Swap-by-swap design of a minibinder against an HTH marR-type domain-containing protein

The target was an HTH marR-type domain-containing protein.

Target sequence: MDFLLFYDSKKKGDTMTYLEKWFDFNRRQKEIESLLEETIAQQSEQSLTLKEFYLLYYLDLAEEKSLRQIDLPDKLHLSPSAVSRMVARLEAKNCGLLSRMCCHQDRRSSFICLTNDGQKTLASLQKTVEESLEAGLDFLI

Starting binder sequence: NKLSEAEEFLIGKLKAIDKRMKKAEKELKDSDDDDEKKRLKIQIFFLKRFKKIVKRWLREARQ

The two are predicted to dock like this:
């Protein structure tokens, strides 16, 4: 299914410019993304954001379930200060989804690790996100 | 009268959303597992709101 199908059919005899297609795609993506974020916040006890969910997902994929904090801004498309605040929130004892205390190698104290609670939270949210994207992804690709 | 391709696509998706929502609602009613009930409630939450978004897209496609 062409993600521009219903947009193209709105124009009688005309084609959209590439800029118009880009704006239409971005609008649809943002609406689905916002709904996904609302859904994640509704499900999680911690009221996680979408970017926080992405961080958990990336950590789970990484070797030893850990990544260097310095690598996170580029992966998440966030500033270093925003990443620092996000990590601090998720590491806090009332949240406990991340830890800097990676017990594998002390010289790697700059690493951020997914805790057992973080893995459980991710597994539950990932199932929800997958189901949500099944419903919404056809409008994007 | 005649529906555009966009209108047919969006109407088809609304029907699919309703079908998924009816299934989730039935499973919620029949479930005795609290974790499954929570998951189903969240799925219904998403589908209800997504339906509102698609309805708005349909209204826009008809203009």
């Amino acid at each position: 299914m062409d993600f521009l199908l219903f947009y193209d059919s709105k124009k009688k005899g005309d084609t959209m410019t590439y800029l118009e297609k880009w704006f239409d795609f971005n609008r649809r993506q943002k609406e689905i993304e916002s709904l996904l974020e609302e859904t994640i916040a509704q499900q999680s006890e911690q009221s996680l954001t979408l970017k926080e969910f992405y961080l958990l997902y990336y950590l789970d994929l990484a070797e030893e379930k850990s990544l260097r904090q310095i690598d996170l801004p580029d992966k998440l498309h966030l500033s270093p200060s925003a990443v620092s605040r996000m990590v601090a929130r998720l590491e806090a004892k009332n949240c406990g989804l991340l830890s800097r205390m990676c017990c594998h190698q002390d010289r790697r104290s700059s690493f951020i690790c997914l805790t057992n609670d973080g893995q459980k939270t991710l597994a539950s949210l990932q199932k929800t996100v997958e189901e949500s994207l099944e419903a919404g992804l056809d409008f994007l690709i | 009268n005649k529906l555009s391709e966009a209108e047919e696509f969006l109407i088809g998706k609304l029907k699919a959303i309703d079908k998924r929502m009816k299934k989730a609602e039935k499973e919620l009613k029949d479930s005795d597992d609290d974790d499954e009930k929570k998951r189903l409630k969240i799925q219904i939450f998403f589908l209800k709101r997504f339906k509102k978004i698609v309805k708005r897209w349909l209204r826009e496609a008809r203009q």

All structures and binding effects described here were predicted by computer, and none was measured experimentally.

The sequence containing W57Y was predicted to bind the target much more tightly. On the binder's second helix, Trp57 had rested against target Arg28, Glu31, Ile32 and Phe139, hydrogen bonding to Glu31. Tyrosine let go of Ile32 and hydrogen bonded to target Arg27 instead, while binder Ile53 reached Glu31 and Phe139. The smaller ring may have let the helix settle better. This candidate became the current lead.

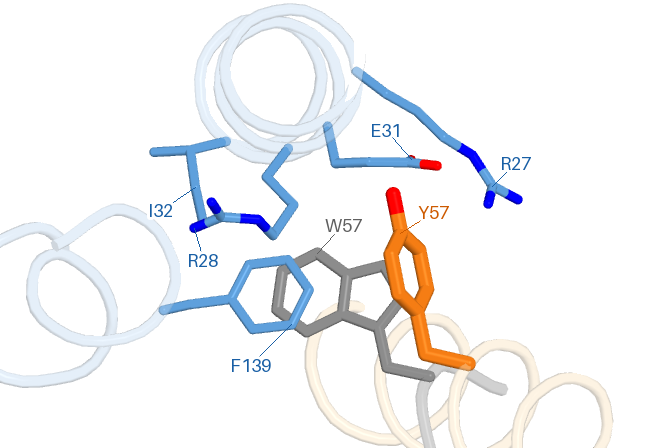
W57Y beside target Arg27, Arg28, Glu31 and Phe139, with the old side chain gray, the new one orange and target residues blue. The close-ups each come from a single predicted structure, whose polar contacts are dashed; the text counts only contacts that most of the models share.

K13A was likely a large setback. Lys13, on the binder's first helix, had formed a salt bridge with target Asp138 and a hydrogen bond to the backbone of target Ala135. Alanine could make neither and only grazed Ala135, which probably explained the loss in this setting.

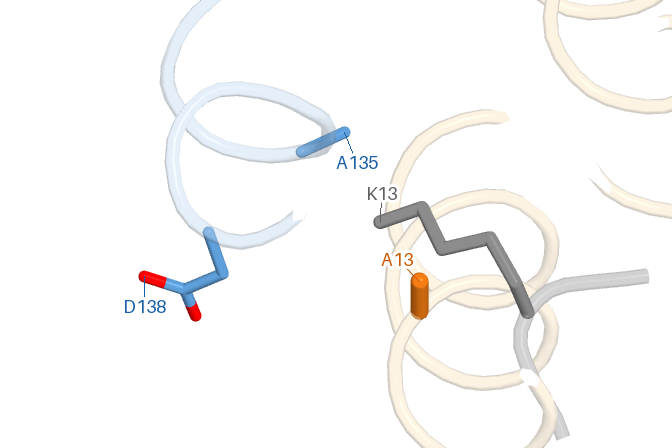
K13A beside target Ala135 and Asp138.

With Y57R, predicted binding worsened sharply. Arginine gained salt bridges to target Asp24 and Glu31 and still touched Phe139, but it put a positive charge beside target Arg27 and Arg28. That repulsion, with the loss of the ring and its hydrogen bond, seemed to outweigh the new pairings.

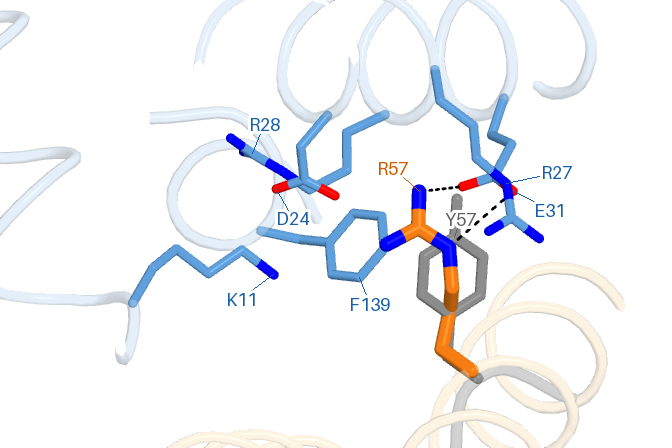
Y57R among target Asp24, Arg27, Arg28, Glu31 and Phe139.

The candidate containing K13A and D18E bound far more loosely in the prediction. Binder position 13 again lost its links to target Ala135 and Asp138. Position 18, also on the first helix, had no lasting target contact with either acidic side chain, and lengthening it brought no evident rescue.

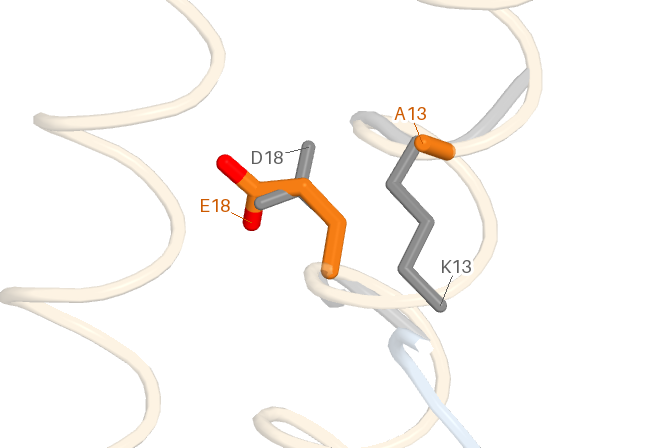
K13A and D18E, with the old binder laid onto the new pose.

Together, L10M, F45L, F46E and V54A were likely a major setback. On the second helix, binder Phe45 had lain against target Glu38, Thr39 and Gln42, and binder Phe46 against target Leu35, Thr39 and Ser132. Binder Val54 and, faintly, Leu10 had touched target Phe139. The candidate could not be placed reliably on the target. A charge beside Leu35 was a plausible culprit, but the swaps could not be separated.

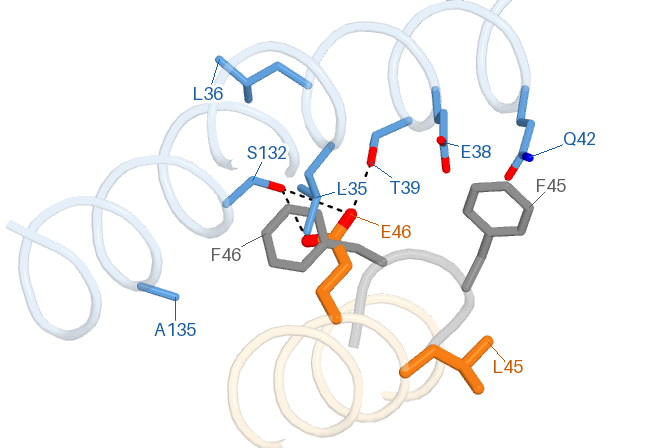
F46E and F45L near target Leu35, Glu38, Thr39, Gln42 and Ser132.

For F46I alone, modelled binding fell steeply, and again no dependable pose emerged. Isoleucine is hydrophobic, but it is shorter than phenylalanine and branches close to the backbone. Spanning target Leu35, Thr39 and Ser132 apparently took the reach and flat shape of the ring.

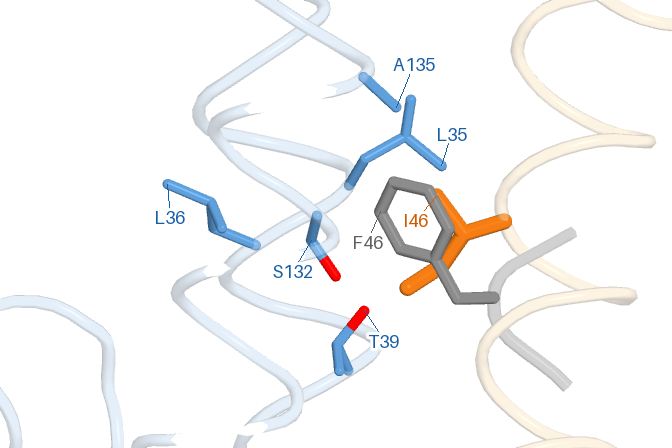
F46I near target Leu35, Thr39 and Ser132.

The sequence containing F50N was computed to bind much more loosely. Phe50, on the binder's second helix, had covered target Leu35, Gly136 and Phe139. The new pose was too uncertain to read, but a small polar amide would be expected to suit that nonpolar patch poorly.

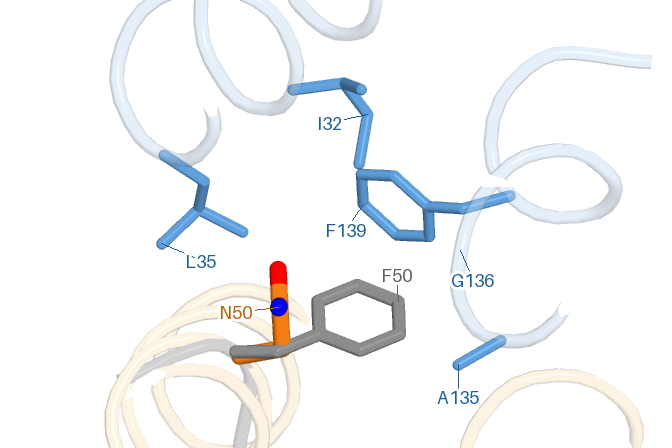
F50N laid onto the earlier design's pose, near target Leu35, Gly136 and Phe139.

The combination of F9D, K13Y, R20S and L47A was likely a setback. On the first helix, binder Phe9 had touched target Phe139, and binder Arg20 had touched target Glu134 and Ala135. Their replacements made no stable contact, and binder Ala47 lost leucine's faint touch on Ala135. Binder Tyr13 reached Phe139 and hydrogen bonded to the backbone of target Asp138, but gave up the salt bridge. Any of these losses could have contributed.

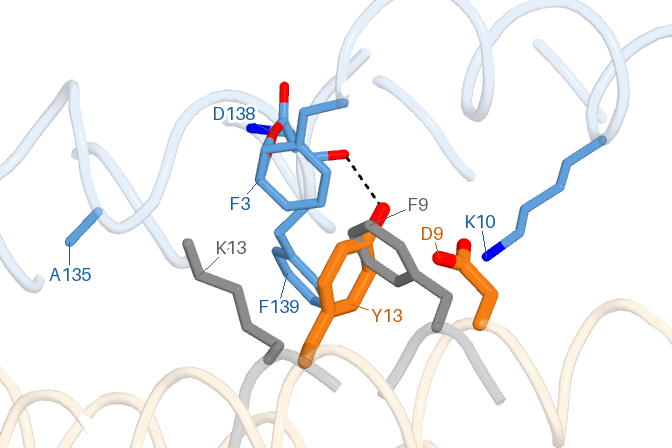
K13Y and F9D near target Ala135, Asp138 and Phe139.

With A6E and F9K, predicted binding improved. Ala6, early in the binder's first helix, had lacked a partner, whereas glutamate formed a salt bridge with target Arg28. Binder Lys9 gave up phenylalanine's contact with target Phe139, and binder Arg20 gained a hydrogen bond to the backbone of target Glu134. The new charge pair was an appealing explanation, though neither swap was tried alone. Both were carried into the current lead.

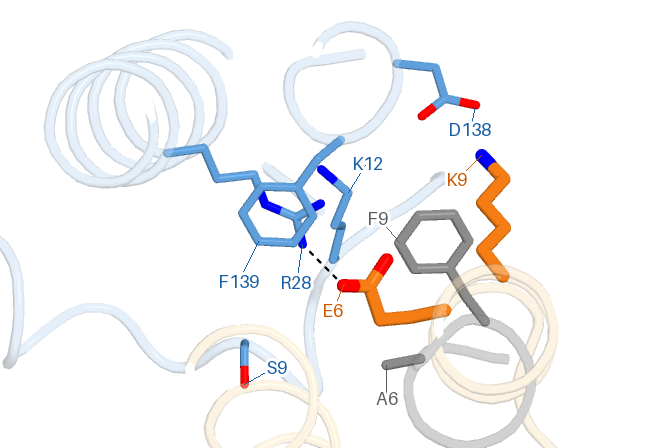
A6E and F9K near target Arg28 and Phe139.

The candidate containing I42Y, F50P, R56K and A61G was predicted to bind far more loosely. Along the second helix, binder Ile42 had met target Gln42 and Gln43, binder Phe50 had covered the nonpolar patch, and binder Arg56 had paired with target Glu31. Binder Ala61 had hardly been involved. No trustworthy pose remained. Proline was the natural suspect, since it removed a ring and tends to break helices, but its effect was not isolated.

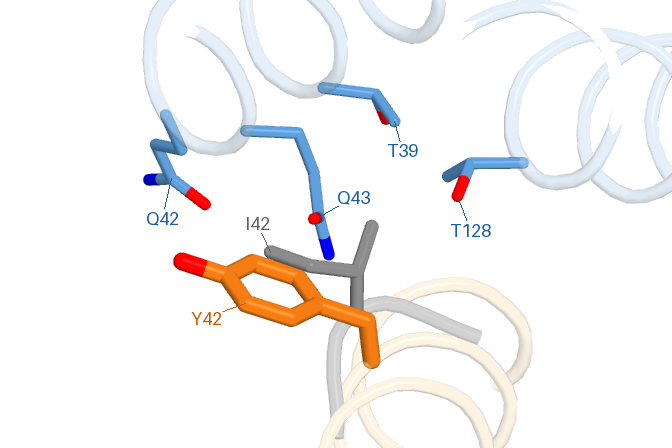
I42Y near target Thr39, Gln42, Gln43 and Thr128.

R49K was likely a wash. Arg49, on the binder's second helix, had leaned on target Leu35. Lysine did the same and added a salt bridge to target Glu38, with no clear benefit. Either long, positive side chain seemed to serve, and the current lead kept arginine.

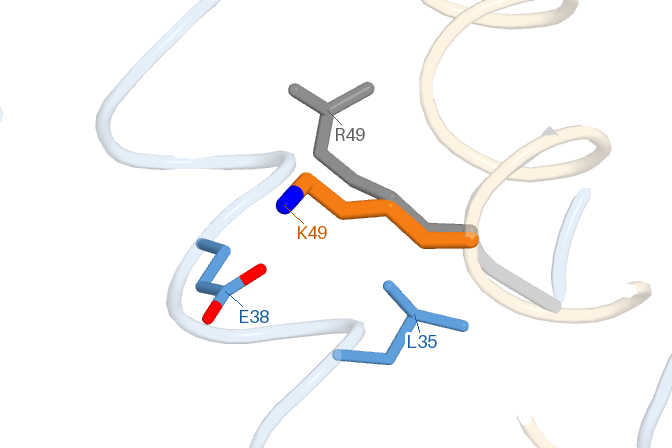
R49K beside target Leu35 and Glu38.

For F50M, computed binding worsened. Methionine still reached target Leu35, Gly136 and Phe139, but missed target Ile32, which the ring touched in the current lead. A flexible hydrophobic chain appeared to be only a partial substitute for a broad, rigid ring.

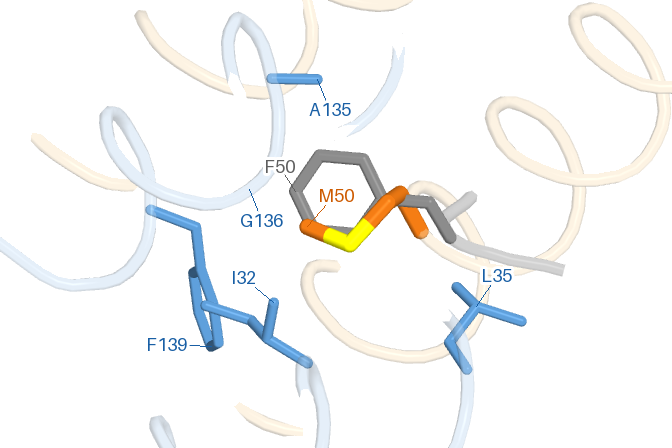
F50M among target Ile32, Leu35, Gly136 and Phe139.

The sequence containing K13A, R20Y, R39F and A61F bound much more loosely in the model. Binder positions 13, 20 and 39 lost their salt bridges to target Asp138, Glu134 and Glu131, respectively. The binder's new rings did find partners: Tyr20 hydrogen bonded to Glu134, Phe39 met target Lys127 and Thr128, and Phe61 met target Lys12. These apparently could not make up for stripping positive charge from opposite an acidic stretch.

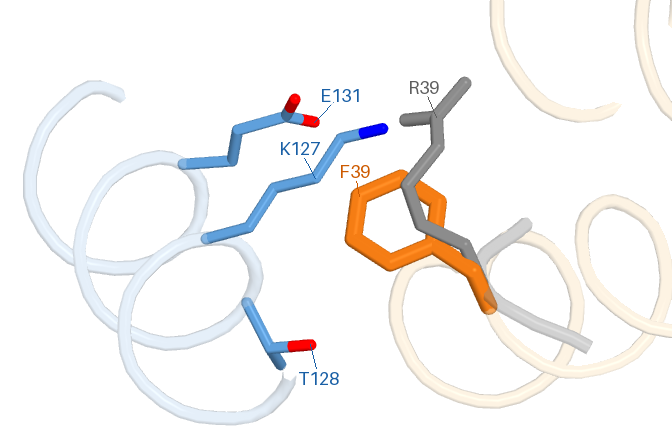
R39F near target Lys127, Thr128 and Glu131.

E8K likely made no real difference and was not kept. Neither side chain at this first-helix position engaged the target, which probably explained why reversing the charge was tolerated. Binder Arg20 lost its hydrogen bond to the backbone of target Glu134 at no apparent cost.

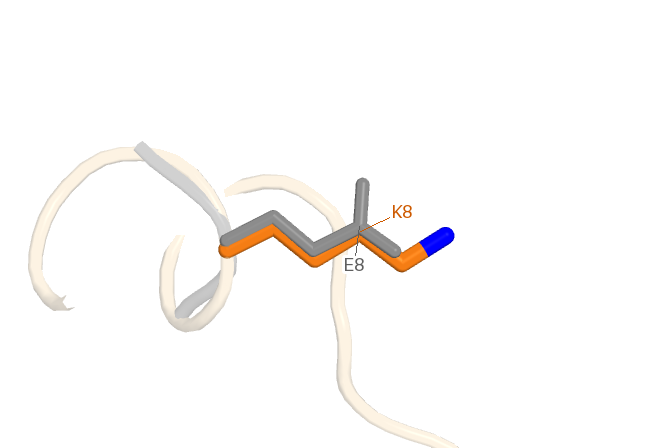
E8K, with no target residue close enough to be drawn.

With R49A, predicted binding declined. Alanine only brushed target Leu35, and binder Phe45 and Phe46 both lost contact with target Thr39. Since lysine had been tolerated here, a long side chain lying across Leu35 seemed useful, perhaps helped by its positive charge near target Glu38.

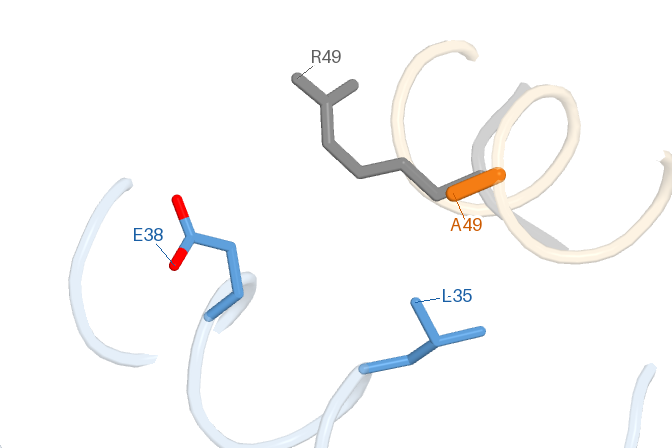
R49A beside target Leu35 and Glu38.

The candidate containing K13A, Q43L, F45K and I53L was predicted to bind more tightly. The binder shifted on the target. Its Leu53 traded target Phe139 for Ile32 and Leu35 while keeping Glu31, and its Leu43 settled against target Glu131 and Ser132, where glutamine had scarcely reached. Binder Lys45 surrendered most of the old ring's contacts, and binder Ala13 now sat against target Gly136.

K13A had been costly alone, so its companions probably favored a seating in which a small residue fitted, though none could be credited individually. All four swaps entered the current lead.

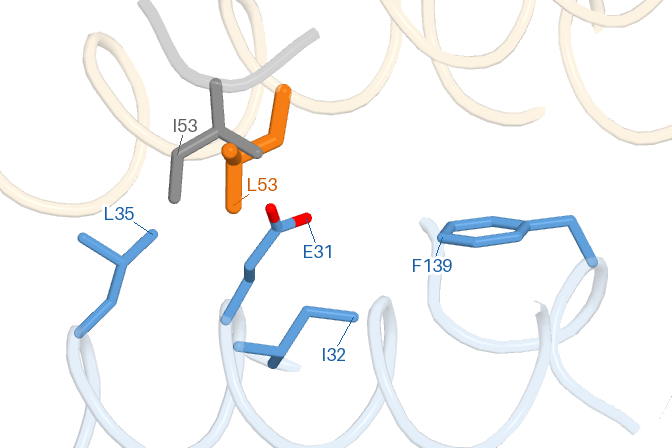
I53L among target Glu31, Ile32, Leu35 and Phe139.

A16S was likely an improvement. Ala16, on the binder's first helix, had simply touched target Ala135, whereas serine hydrogen bonded to that residue's backbone. Neighboring binder Ile17 gained a backbone-to-backbone hydrogen bond with Ala135 and a contact with target Gly136. A hydroxyl adds little bulk, so it may have secured a close approach. The swap joined the current lead.

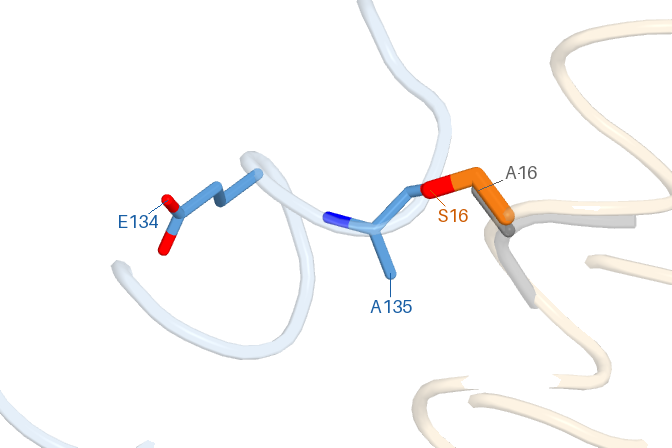
A16S beside target Glu134 and Ala135.

For A13K with Q63L, modelled binding worsened greatly. Binder Lys13 recovered its links to target Ala135 and Asp138, but binder Ser16 and Ile17 lost their hydrogen bonds to Ala135. At the binder's tail, Leu63 lost only a faint touch on target Lys12. Lysine seemed to compete with the newer arrangement, although a contribution from Q63L could not be excluded.

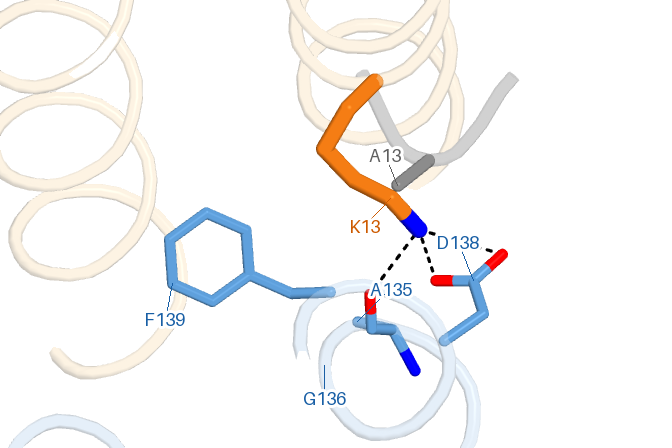
A13K near target Ala135, Gly136, Asp138 and Phe139.

The sequence containing S16F was expected to bind more loosely. Phenylalanine lay against target Ala135 but could not reproduce serine's hydrogen bond to the backbone. Both alanine and phenylalanine had now fared worse than serine, suggesting that the hydroxyl mattered more here than nonpolar contact.

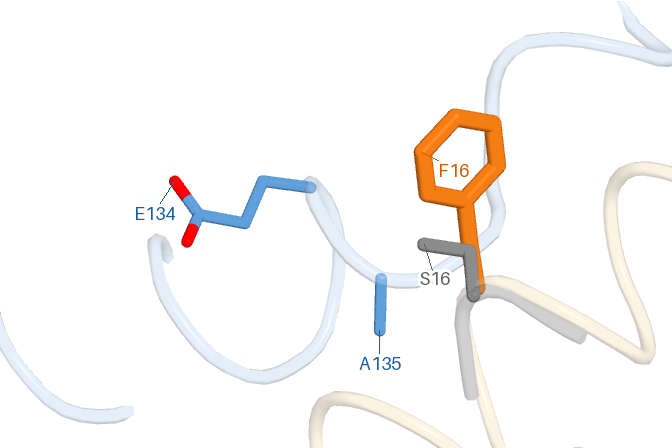
S16F beside target Glu134 and Ala135.

The best design overall carried A6E, F9K, K13A, A16S, Q43L, F45K, I53L and W57Y. It was predicted to bind far better than the starting binder, with a confidently modelled interface.

Final binder sequence: NKLSEEEEKLIGALKSIDKRMKKAEKELKDSDDDDEKKRLKILIKFLKRFKKLVKRYLREARQ

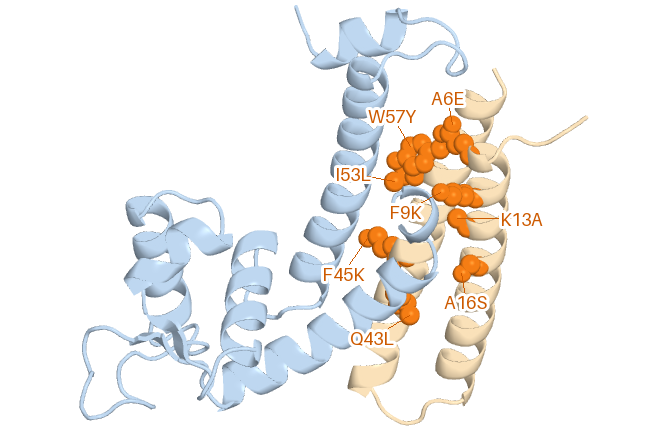
The final complex, with the target pale blue, the binder pale orange and side chains that differ from the start as orange spheres.

The predictions favored a hydrophobic face on the binder's second helix, laid across target Ile32, Leu35, Leu36, Gly136 and Phe139. That face did best with phenylalanine at 46 and 50 and tyrosine at 57, accompanied by Leu43, Leu53 and Val54, with a long positive side chain at 49. Complementary charges surrounded it: binder Glu6, Glu36 and Glu60 paired with target Arg28, Lys127 and Arg27, respectively, binder Arg20 and Arg39 with target Glu131, and binder Arg56 with target Glu31.

On the first helix, the predictions favored hydrogen bonding to the backbone of target Ala135, supplied by binder Lys13 in the earlier pose and by binder Ser16 and Ile17, alongside a small Ala13, in the later one. They argued against replacing the rings at 46 and 50, even with the hydrophobic residues tried, and against arginine at 57, alanine at 49 or a bulky ring at 16. The preferred residue at 13 appeared to depend on how the rest of the binder sat.